# Substitutions in a nanobody against a protein-tyrosine phosphatase

The starting design is a 122-residue nanobody (VHH) directed at a protein-tyrosine phosphatase. It has no well-defined position on the target, so at the outset we cannot say what its side chains touch. All structures and binding effects here are computed rather than measured.

Target sequence: MMTKVLFVCMGNICRSPSAEGVFRHLVNDAGLGDVVRIDSAGTHAYHIGEAPDARALAAARKRGYDITHCEARQVTAEDFRDFDLILAMDWDNLSAMQQQCPKAYQHKLMLLMRFANEFEEATVPDPYYGGPEGFGKVLDYIEDACQGVLELVRKRATQYQAA

Starting nanobody: EVQLVESGGGLVQPGGSLTLSCAASGSISSIHAMAWYRQAPGKKRELVAGILPNGYALYMDSVKGRFTISRDNAKNSVYLQMNSLRAEDTAVYYCAAYKYPSSLYGQGRLYWGQGTLVTVSS

The two are predicted to dock like this:
């Protein structure tokens, strides 16, 4: 059984590809690569087809995460049906998705930082217009939250195998 | 600049109910999400429930089915109806409002109330 996780921010060039890269690293490290599918998308079309922001690439690479294969795309109607867990970076991302998402699938929408254990913030700040230290802070929040997401998907994989 | 004023906390027996209220004032035109957080002694502050302007709500698992968040956009107010209260619900409850930045170099802001204490004890 496959658990499908989608990370969503505004442009899909900073926060959501970083989350995808971090989570893919954690999933592979945990030996769960065969039972977890991971993707990212944006709520807006500004950057469709673009690679991640160079600053996000640099920050991720510095910590050993590979996001070089990510290509920006916009969230689709099929994403709401096909993904099991759809994780927004902030309230604006959540609102934009909720407006498009059929009622039957709206239970899949959550804030990523709900899964955080160390940070109290409910959202991941948008680093796009800030200085370079903002990208490191974004990764700090994402790493914390993705550990919590990893525990959720690990628990589900174990329960499925036992059944 | 957003000011949030909570009310409705107090002492209640297990199984009881309380309604928390929070009114926003000041620069309220760009408030997007409103939320309730809580902080129990020795624990980090955690999101209890959040609500979007159109009424879409989300909840932490342990309160789902017992708590209901609602908002009145005309009064710029958010409410938390707490039913079937348990000892583990004892905490200071904080109203929060998220305001998206209006400028290129601004940061999105989460504004906090002062908190209202809820004690669930027999």
């Amino acid at each position: 059984m496959m658990t499908k996780v989608l990370f969503v921010c505004m442009g899909n060039i900073c926060r959501s590809p970083s989350a995808e890269g971090v989570f893919r690293h954690l999933v592979n490290d945990a030996g769960l690569g065969d039972v977890v599918r991971i993707d990212s998308a944006g709520t807006h079309a500004y950057h469709i087809g673009e690679a991640p922001d160079a600053r996000a690439l640099a920050a991720a690479r510095k910590r050993g995460y590979d996001i070089t294969h990510c290509e920006a795309r916009q969230v689709t109607a099929e994403d709401f049906r096909d993904f099991d867990l759809i994780l927004a970076m902030d309230w604006d991302n959540l609102s934009a998705m909720q407006q498009q998402c059929p009622k039957a699938y709206q239970h899949k929408l959550m804030l990523l930082m709900r899964f955080a254990n160390e940070f109290e913030e409910a959202t991941v700040p948008d680093p796009y217009y800030g200085g370079p230290e903002g990208f490191g802070k974004v990764l700090d929040y994402i790493e914390d939250a993705c550990q919590g997401v990893l525990e959720l998907v690990r628990k589900r994989a174990t329960q499925y195998q036992a059944a | 600049e957003v000011q949030l004023v909570e009310s409705g906390g107090g002492l209640v027996q297990p199984g009881g109910s309380l309604t928390l209220s929070c009114a926003a004032s000041g620069s309220i035109s760009s408030i997007h999400a409103m939320a309730w957080y809580r902080q129990a002694p020795g624990k980090k502050r955690e999101l209890v429930a959040g609500i979007l302007p159109n009424g879409y709500a989300l909840y932490m698992d342990s309160v789902k089915g017992r708590f209901t968040i609602s908002r009145d956009n005309a009064k710029n107010s958010v409410y938390l109806q707490m039913n079937s209260l348990r000892a583990e619900d004892t905490a200071v409850y904080y109203c929060a409002a998220y305001k998206y930045p209006s400028s290129l170099y601004g940061q999105g802001r989460l504004y906090w109330g002062q908190g209202t204490l809820v004690t669930v004890s027999s």

Numbering runs sequentially along each chain, not by an antibody scheme. Every substitution is in the nanobody and is judged against the working design, the best one so far.

## Step 1: Positions 54, 56 and 59

CDR2, whose contacts are undefined, takes Asn54 to Leu, Tyr56 to Asn and Tyr59 to Glu. The combination is expected to weaken binding and is dropped. The variant cannot be placed reliably either, and no single substitution can be blamed.

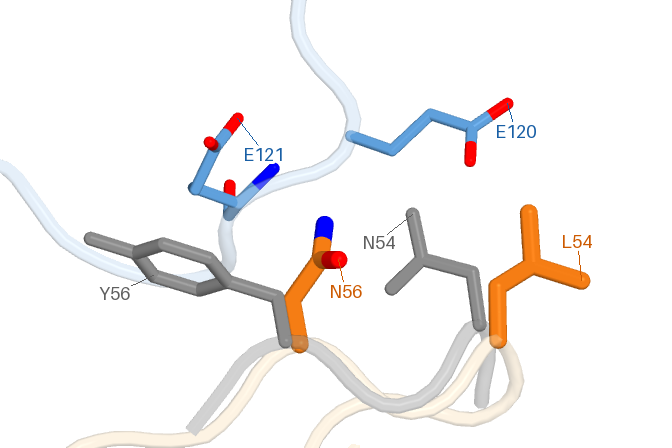
Tyr56 to Asn and Asn54 to Leu near target Glu120 and Glu121, with the old binder overlaid on the new pose (old side chains gray, new ones orange, target residues blue). Throughout, dashed lines are the polar contacts of just the one model drawn; the text counts only contacts that most of the models share.

## Step 2: Position 52

Leu52 to Gln puts a polar amide in place of a hydrophobic CDR2 side chain with no assigned partner. There is reason to expect that this makes binding weaker, so Leu52 stays. The pose remains uncertain, leaving no contacts to explain the result.

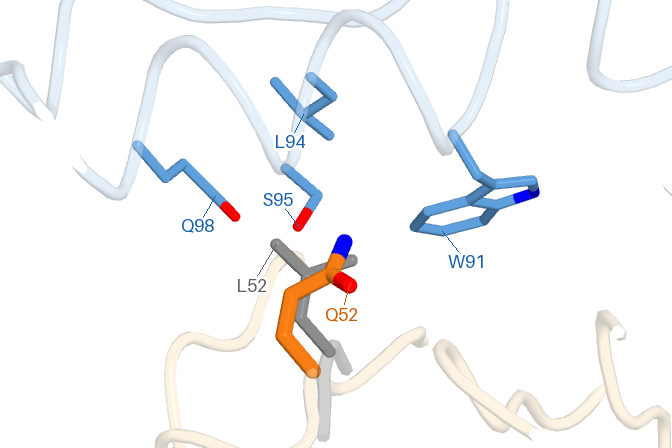
Leu52 to Gln, with target Trp91, Leu94, Ser95 and Gln98.

## Step 3: Position 98

In CDR3, Tyr98 to Ile exchanges a phenol ring, its contacts also unknown, for a branched aliphatic group. Our model estimates that this diminishes binding, and the tyrosine is retained. Its ring or hydroxyl may matter, but there is no dependable pose to check that against.

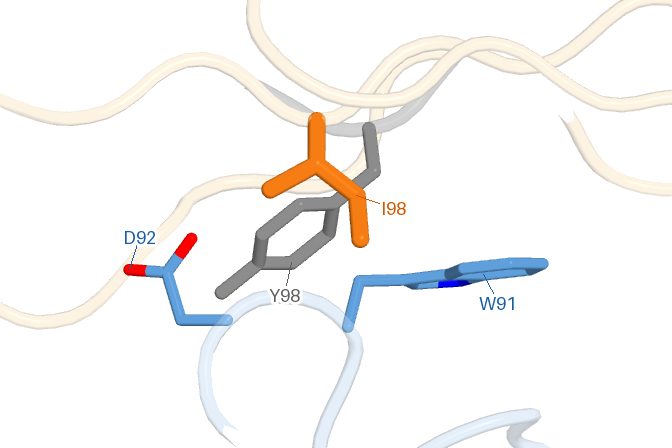
Tyr98 to Ile, with target Trp91 and Asp92.

## Step 4: Position 56

Tyr56 to Glu replaces an unplaced CDR2 ring with a carboxylate. The variant's predicted affinity seems lower than the working design's, and it is set aside. With the docking still unresolved, we cannot separate the added charge from the lost ring.

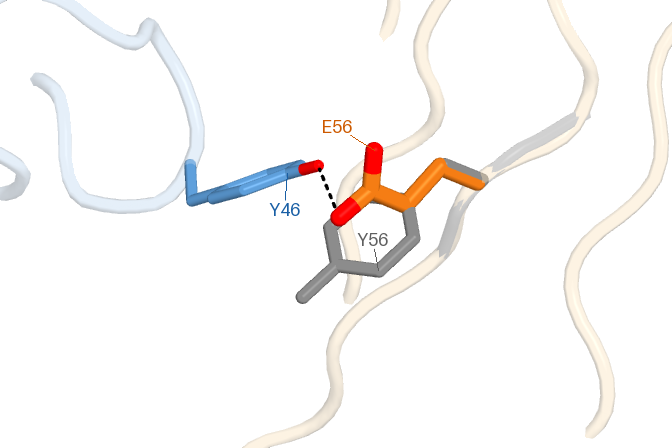
Tyr56 to Glu near target Tyr46, with the old binder overlaid on the new pose.

## Step 5: Position 98

Tyr98 to Ala cuts the CDR3 side chain, still without known partners, back to a methyl. This is expected to weaken binding, so the starting design stands. No clear pose emerges, but the agreement with isoleucine suggests that tyrosine supplies something aliphatic groups lack.

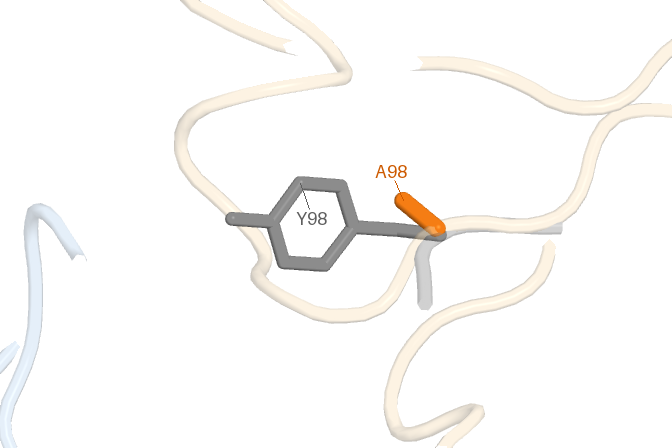
Tyr98 to Ala, with the old binder overlaid on the new pose and no target residue near enough to draw.

## Step 6: Position 56

Tyr56 to Phe removes only the hydroxyl from a ring whose surroundings are undefined. There is reason to expect that this makes binding much stronger, and the variant becomes the working design.

The nanobody now settles into a definite pose, with Phe56 against target Leu94, Gln98, Gln106 and Leu109. Leucines and the methylenes of glutamines make a good seat for a nonpolar ring. The hydroxyl plausibly crowded this site, or had to shed water without gaining a hydrogen bond.

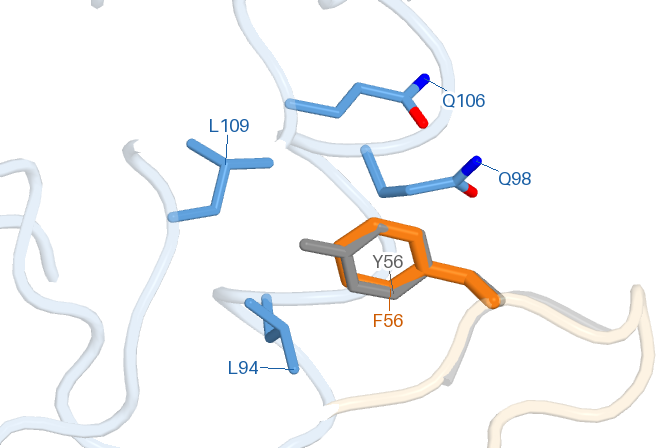
Tyr56 to Phe, with target Leu94, Gln98, Gln106 and Leu109.

## Step 7: Position 105

Tyr105 to Arg replaces a CDR3 ring that lies against target Met10, Tyr128 and Tyr129 and hydrogen-bonds to target His47. Our model estimates that this diminishes binding, so Tyr105 stays.

The arginine finds no lasting partner, and neighboring Leu104 loses target Met10 and Tyr46. Nanobody Leu52 and Tyr100 gain packing against target Trp91 and Asp92, respectively, but that apparently fails to make up for the loosened stretch of CDR3.

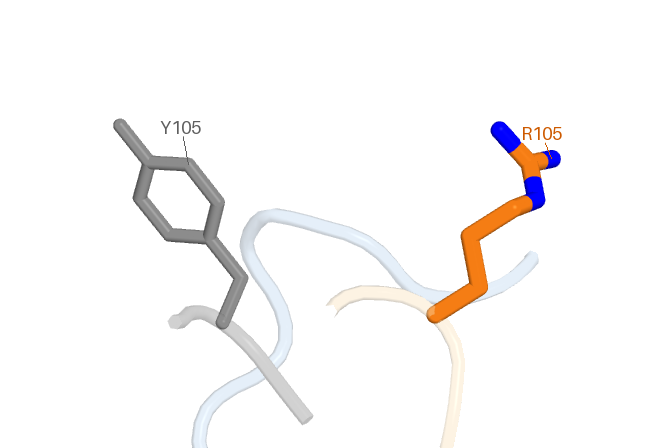
Tyr105 to Arg, with the old binder overlaid on the new pose and no target residue near enough to draw.

## Step 8: Position 100

Tyr100 to Arg changes a CDR3 residue that only grazes target Asp92. Predicted affinity appears higher than the working design's, and the substitution is carried forward.

Arg100 forms a salt bridge with that aspartate. Turning a marginal contact into a charge pair is the likely benefit, even though nanobody Phe56 slips off target Leu109.

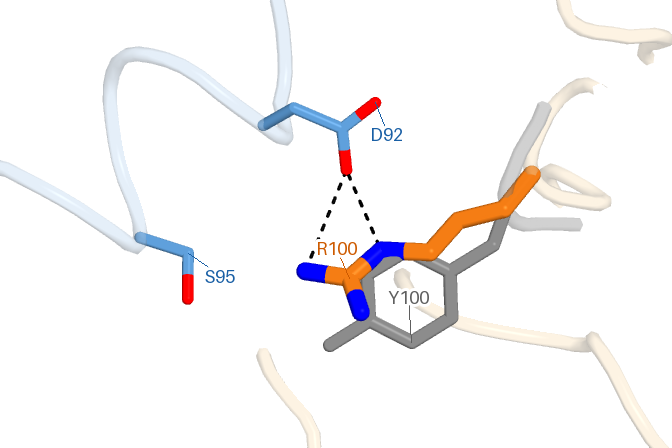
Tyr100 to Arg, with target Asp92 and Ser95.

## Step 9: Position 56

Phe56 to Leu puts a smaller hydrophobic group in place of the ring resting on target Leu94, Gln98 and Gln106. This is expected to weaken binding greatly, and Phe56 is kept.

The complex loses its defined pose. Taken with tyrosine and glutamate, this suggests that the site needs a side chain that is broad and flat as well as nonpolar.

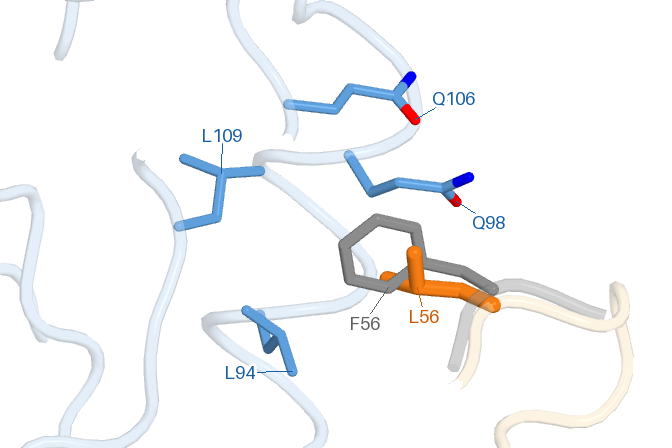
Phe56 to Leu, with target Leu94, Gln98, Gln106 and Leu109.

## Step 10: Position 110

Leu110 to Glu adds a charge at a CDR3 position with no persistent target contact. There is reason to expect that this makes binding stronger, and Glu110 joins the working design.

The glutamate merely brushes target Trp91, while framework Lys44 loses its hydrogen bond to the backbone of target Asn117 and its packing against target Glu118. These contacts do not explain the gain.

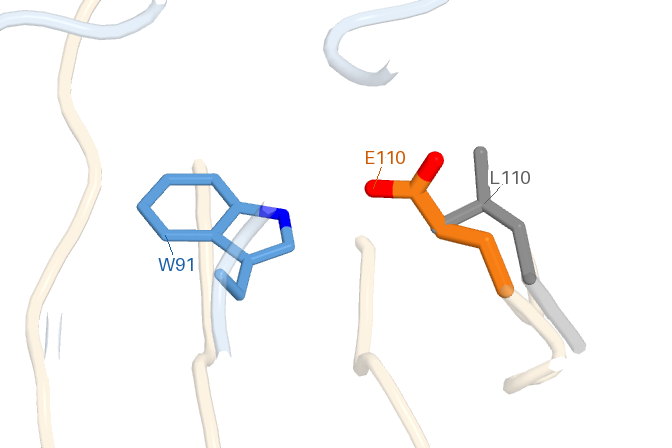
Leu110 to Glu, with target Trp91.

## Step 11: Positions 33, 105 and 107

Ala33 to Val in CDR1 accompanies Tyr105 to Met and Gln107 to Val in CDR3. Ala33 sits against target Trp91, and Tyr105 engages target Met10, His47, Tyr128 and Tyr129. Gln107 rests on target Pro125 and hydrogen-bonds to the backbone of target Asp126. Our model estimates that the set sharply diminishes binding, and it is dropped.

Val33 still meets target Trp91, but Met105 keeps only target Tyr129 and Val107 disengages. Nanobody Tyr98 also loses its packing against target Asp92, although Leu58 picks up target Trp91. The lost CDR3 packing and hydrogen bonds are a plausible cause, but the substitutions' effects cannot be separated.

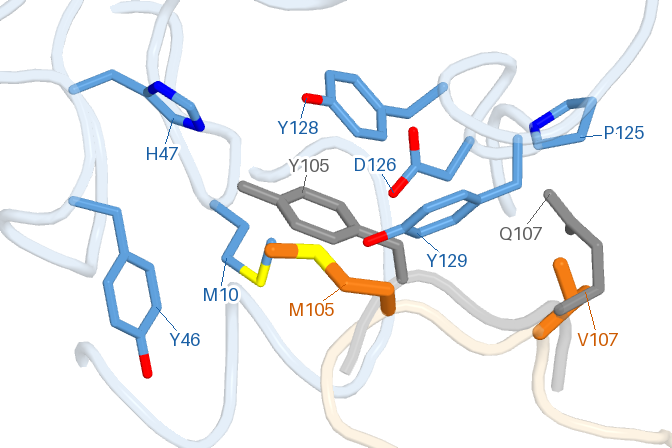
Tyr105 to Met and Gln107 to Val, with target Met10, Tyr46, His47, Pro125, Asp126, Tyr128 and Tyr129.

## Step 12: Position 98

Tyr98 to Thr shortens a side chain that lies against target Trp91 and Asp92 and hydrogen-bonds to the latter. The variant's predicted affinity looks far lower than the working design's, so Tyr98 remains.

The nanobody can no longer be placed with confidence. Threonine has a hydroxyl, but probably holds it too near the backbone to reach the aspartate, and it offers the tryptophan no ring.

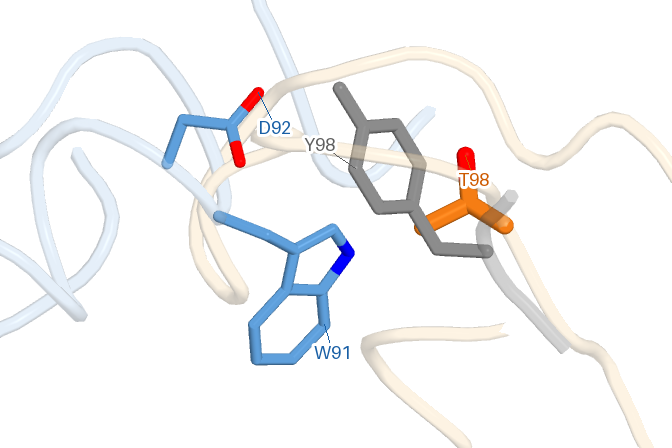
Tyr98 to Thr near target Trp91 and Asp92, with the variant overlaid on the earlier design's pose.

## Step 13: Positions 32, 52 and 104

His32 to Leu, Leu52 to Phe and Leu104 to Pro alter each CDR at once. His32 contacts target Trp91 and hydrogen-bonds to target Ser95, Leu52 touches that same serine, and Leu104 lies on target Met10 and Tyr46. Together the substitutions are expected to improve binding, and all are carried forward.

Phe52 spreads across target Trp91, Leu94, Ser95 and Gln98. Leu32 touches the serine without a hydrogen bond, Pro104 only skims target Met10, and nanobody Leu58 loses target Leu111. Broader coverage of the target helix might outweigh the losses, but no one substitution can take the credit.

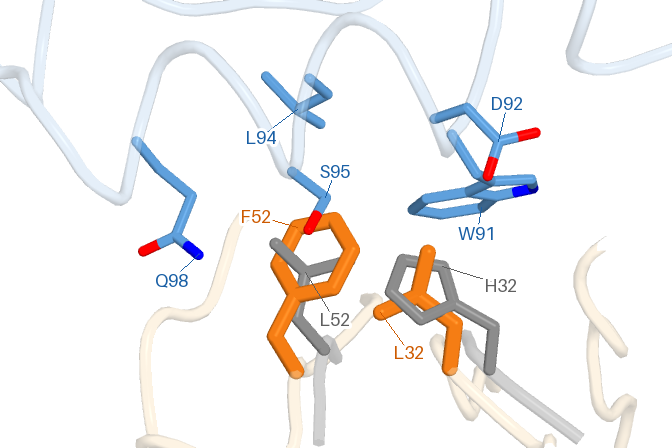
Leu52 to Phe and His32 to Leu, with target Trp91, Asp92, Leu94, Ser95 and Gln98.

## Step 14: Positions 52, 104 and 105

Phe52 to Leu and Pro104 to Leu restore the earlier residues facing the target helix and target Met10, while Tyr105 to Arg replaces the ring on target Met10 and Tyr129. There is reason to expect that binding becomes neither appreciably stronger nor weaker, and the working design stands.

Leu52 retains target Ser95 and Gln98, and Leu104 regains target Met10 and Tyr46. Arg105 now lies along target Met10, His47, Tyr128 and Tyr129, hydrogen-bonding to the histidine. Nanobody Leu32 adds target Trp91 and Asp92, and Leu58 recovers target Leu111. The contrast with step 7 suggests that arginine's fit depends on the rest of the nanobody, and Phe52 seems dispensable in this combination.

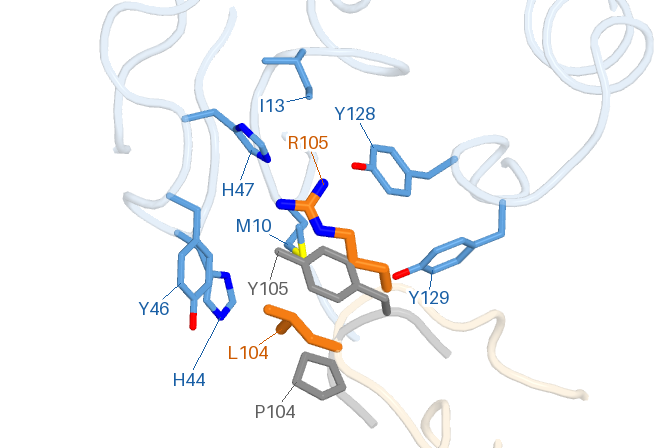
Tyr105 to Arg and Pro104 to Leu, with target Met10, Ile13, His44, Tyr46, His47, Tyr128 and Tyr129.

## Step 15: Position 58

Leu58 to Met lengthens a CDR2 side chain that rests on target Leu94. Our model estimates that binding is essentially unchanged, so Leu58 stays.

Met58 keeps that contact and reaches target Trp91, as does nanobody Leu32. Either nonpolar side chain seems adequate here, and added contacts need not improve the prediction.

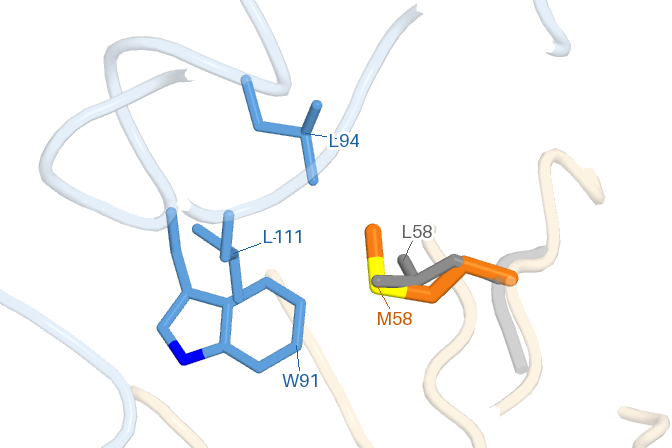
Leu58 to Met, with target Trp91, Leu94 and Leu111.

## Step 16: Position 98

Tyr98 to Glu removes the ring lying on target Trp91 and Asp92, along with its hydrogen bond to the aspartate. Computed affinity appears far below the working design's, and the substitution is dropped.

The pose again becomes uncertain. Repulsion from the aspartate may contribute, but isoleucine, alanine and threonine also fare worse, so loss of the phenol is the likelier common cause.

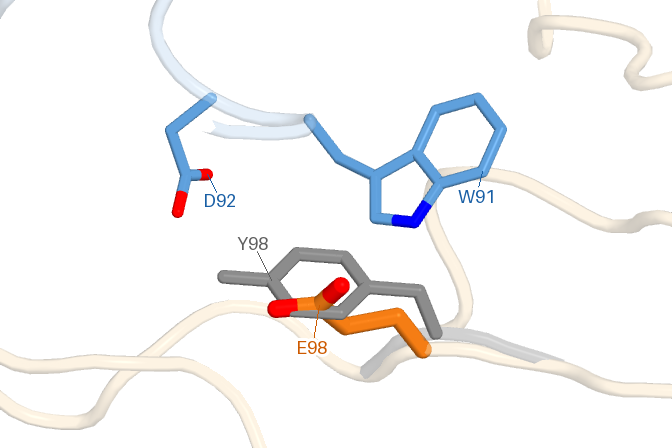
Tyr98 to Glu near target Trp91 and Asp92, with the variant overlaid on the earlier design's pose.

## What this target wants from a binder

The best design is that of step 13, predicted to bind far better than the start and with a well-defined interface. It carries His32 to Leu, Leu52 to Phe, Tyr56 to Phe, Tyr100 to Arg, Leu104 to Pro and Leu110 to Glu.

Final nanobody: EVQLVESGGGLVQPGGSLTLSCAASGSISSILAMAWYRQAPGKKRELVAGIFPNGFALYMDSVKGRFTISRDNAKNSVYLQMNSLRAEDTAVYYCAAYKRPSSPYGQGREYWGQGTLVTVSS

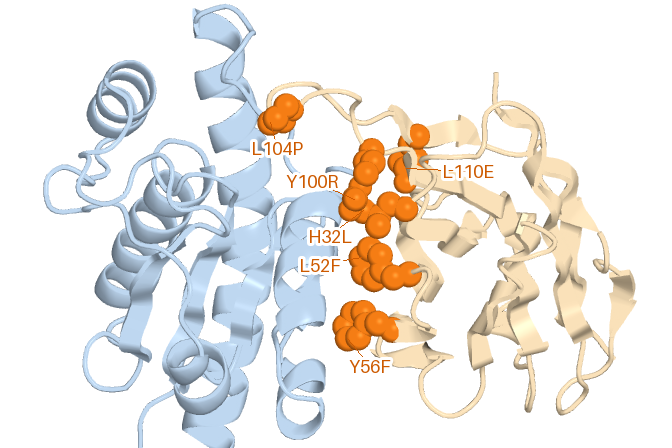
The whole final complex, with the target pale blue, the nanobody pale orange and side chains that differ from the start as orange spheres.

Above all, the predictions favor aromatic rings along the target's helical surface from Trp91 to Gln98. Nanobody position 98 wants tyrosine, to cover target Trp91 and hydrogen-bond to target Asp92. Position 56 wants phenylalanine, against target Gln98, Gln106 and Leu109. Nonpolar residues fill in around them: Leu32, Ala33, framework Leu47, Phe or Leu at 52 depending on context, and Leu or Met at 58.

On the target's loops, the favored design sets Tyr105 against target Met10 and Tyr129 and bonds Gln107 to the backbone of target Asp126. Framework Arg45 and Asp61 add salt bridges to target Glu120 and Arg114, respectively. The predictions also favor nanobody Arg100 and Glu110, although neither is a steady contact in the final complex.

They disfavor aliphatic, small polar or acidic residues at nanobody position 98, Tyr, Leu or Glu at 56, and Gln at 52. They also argue against changes that pull the CDR3 stretch from 104 to 107 off the target's loops.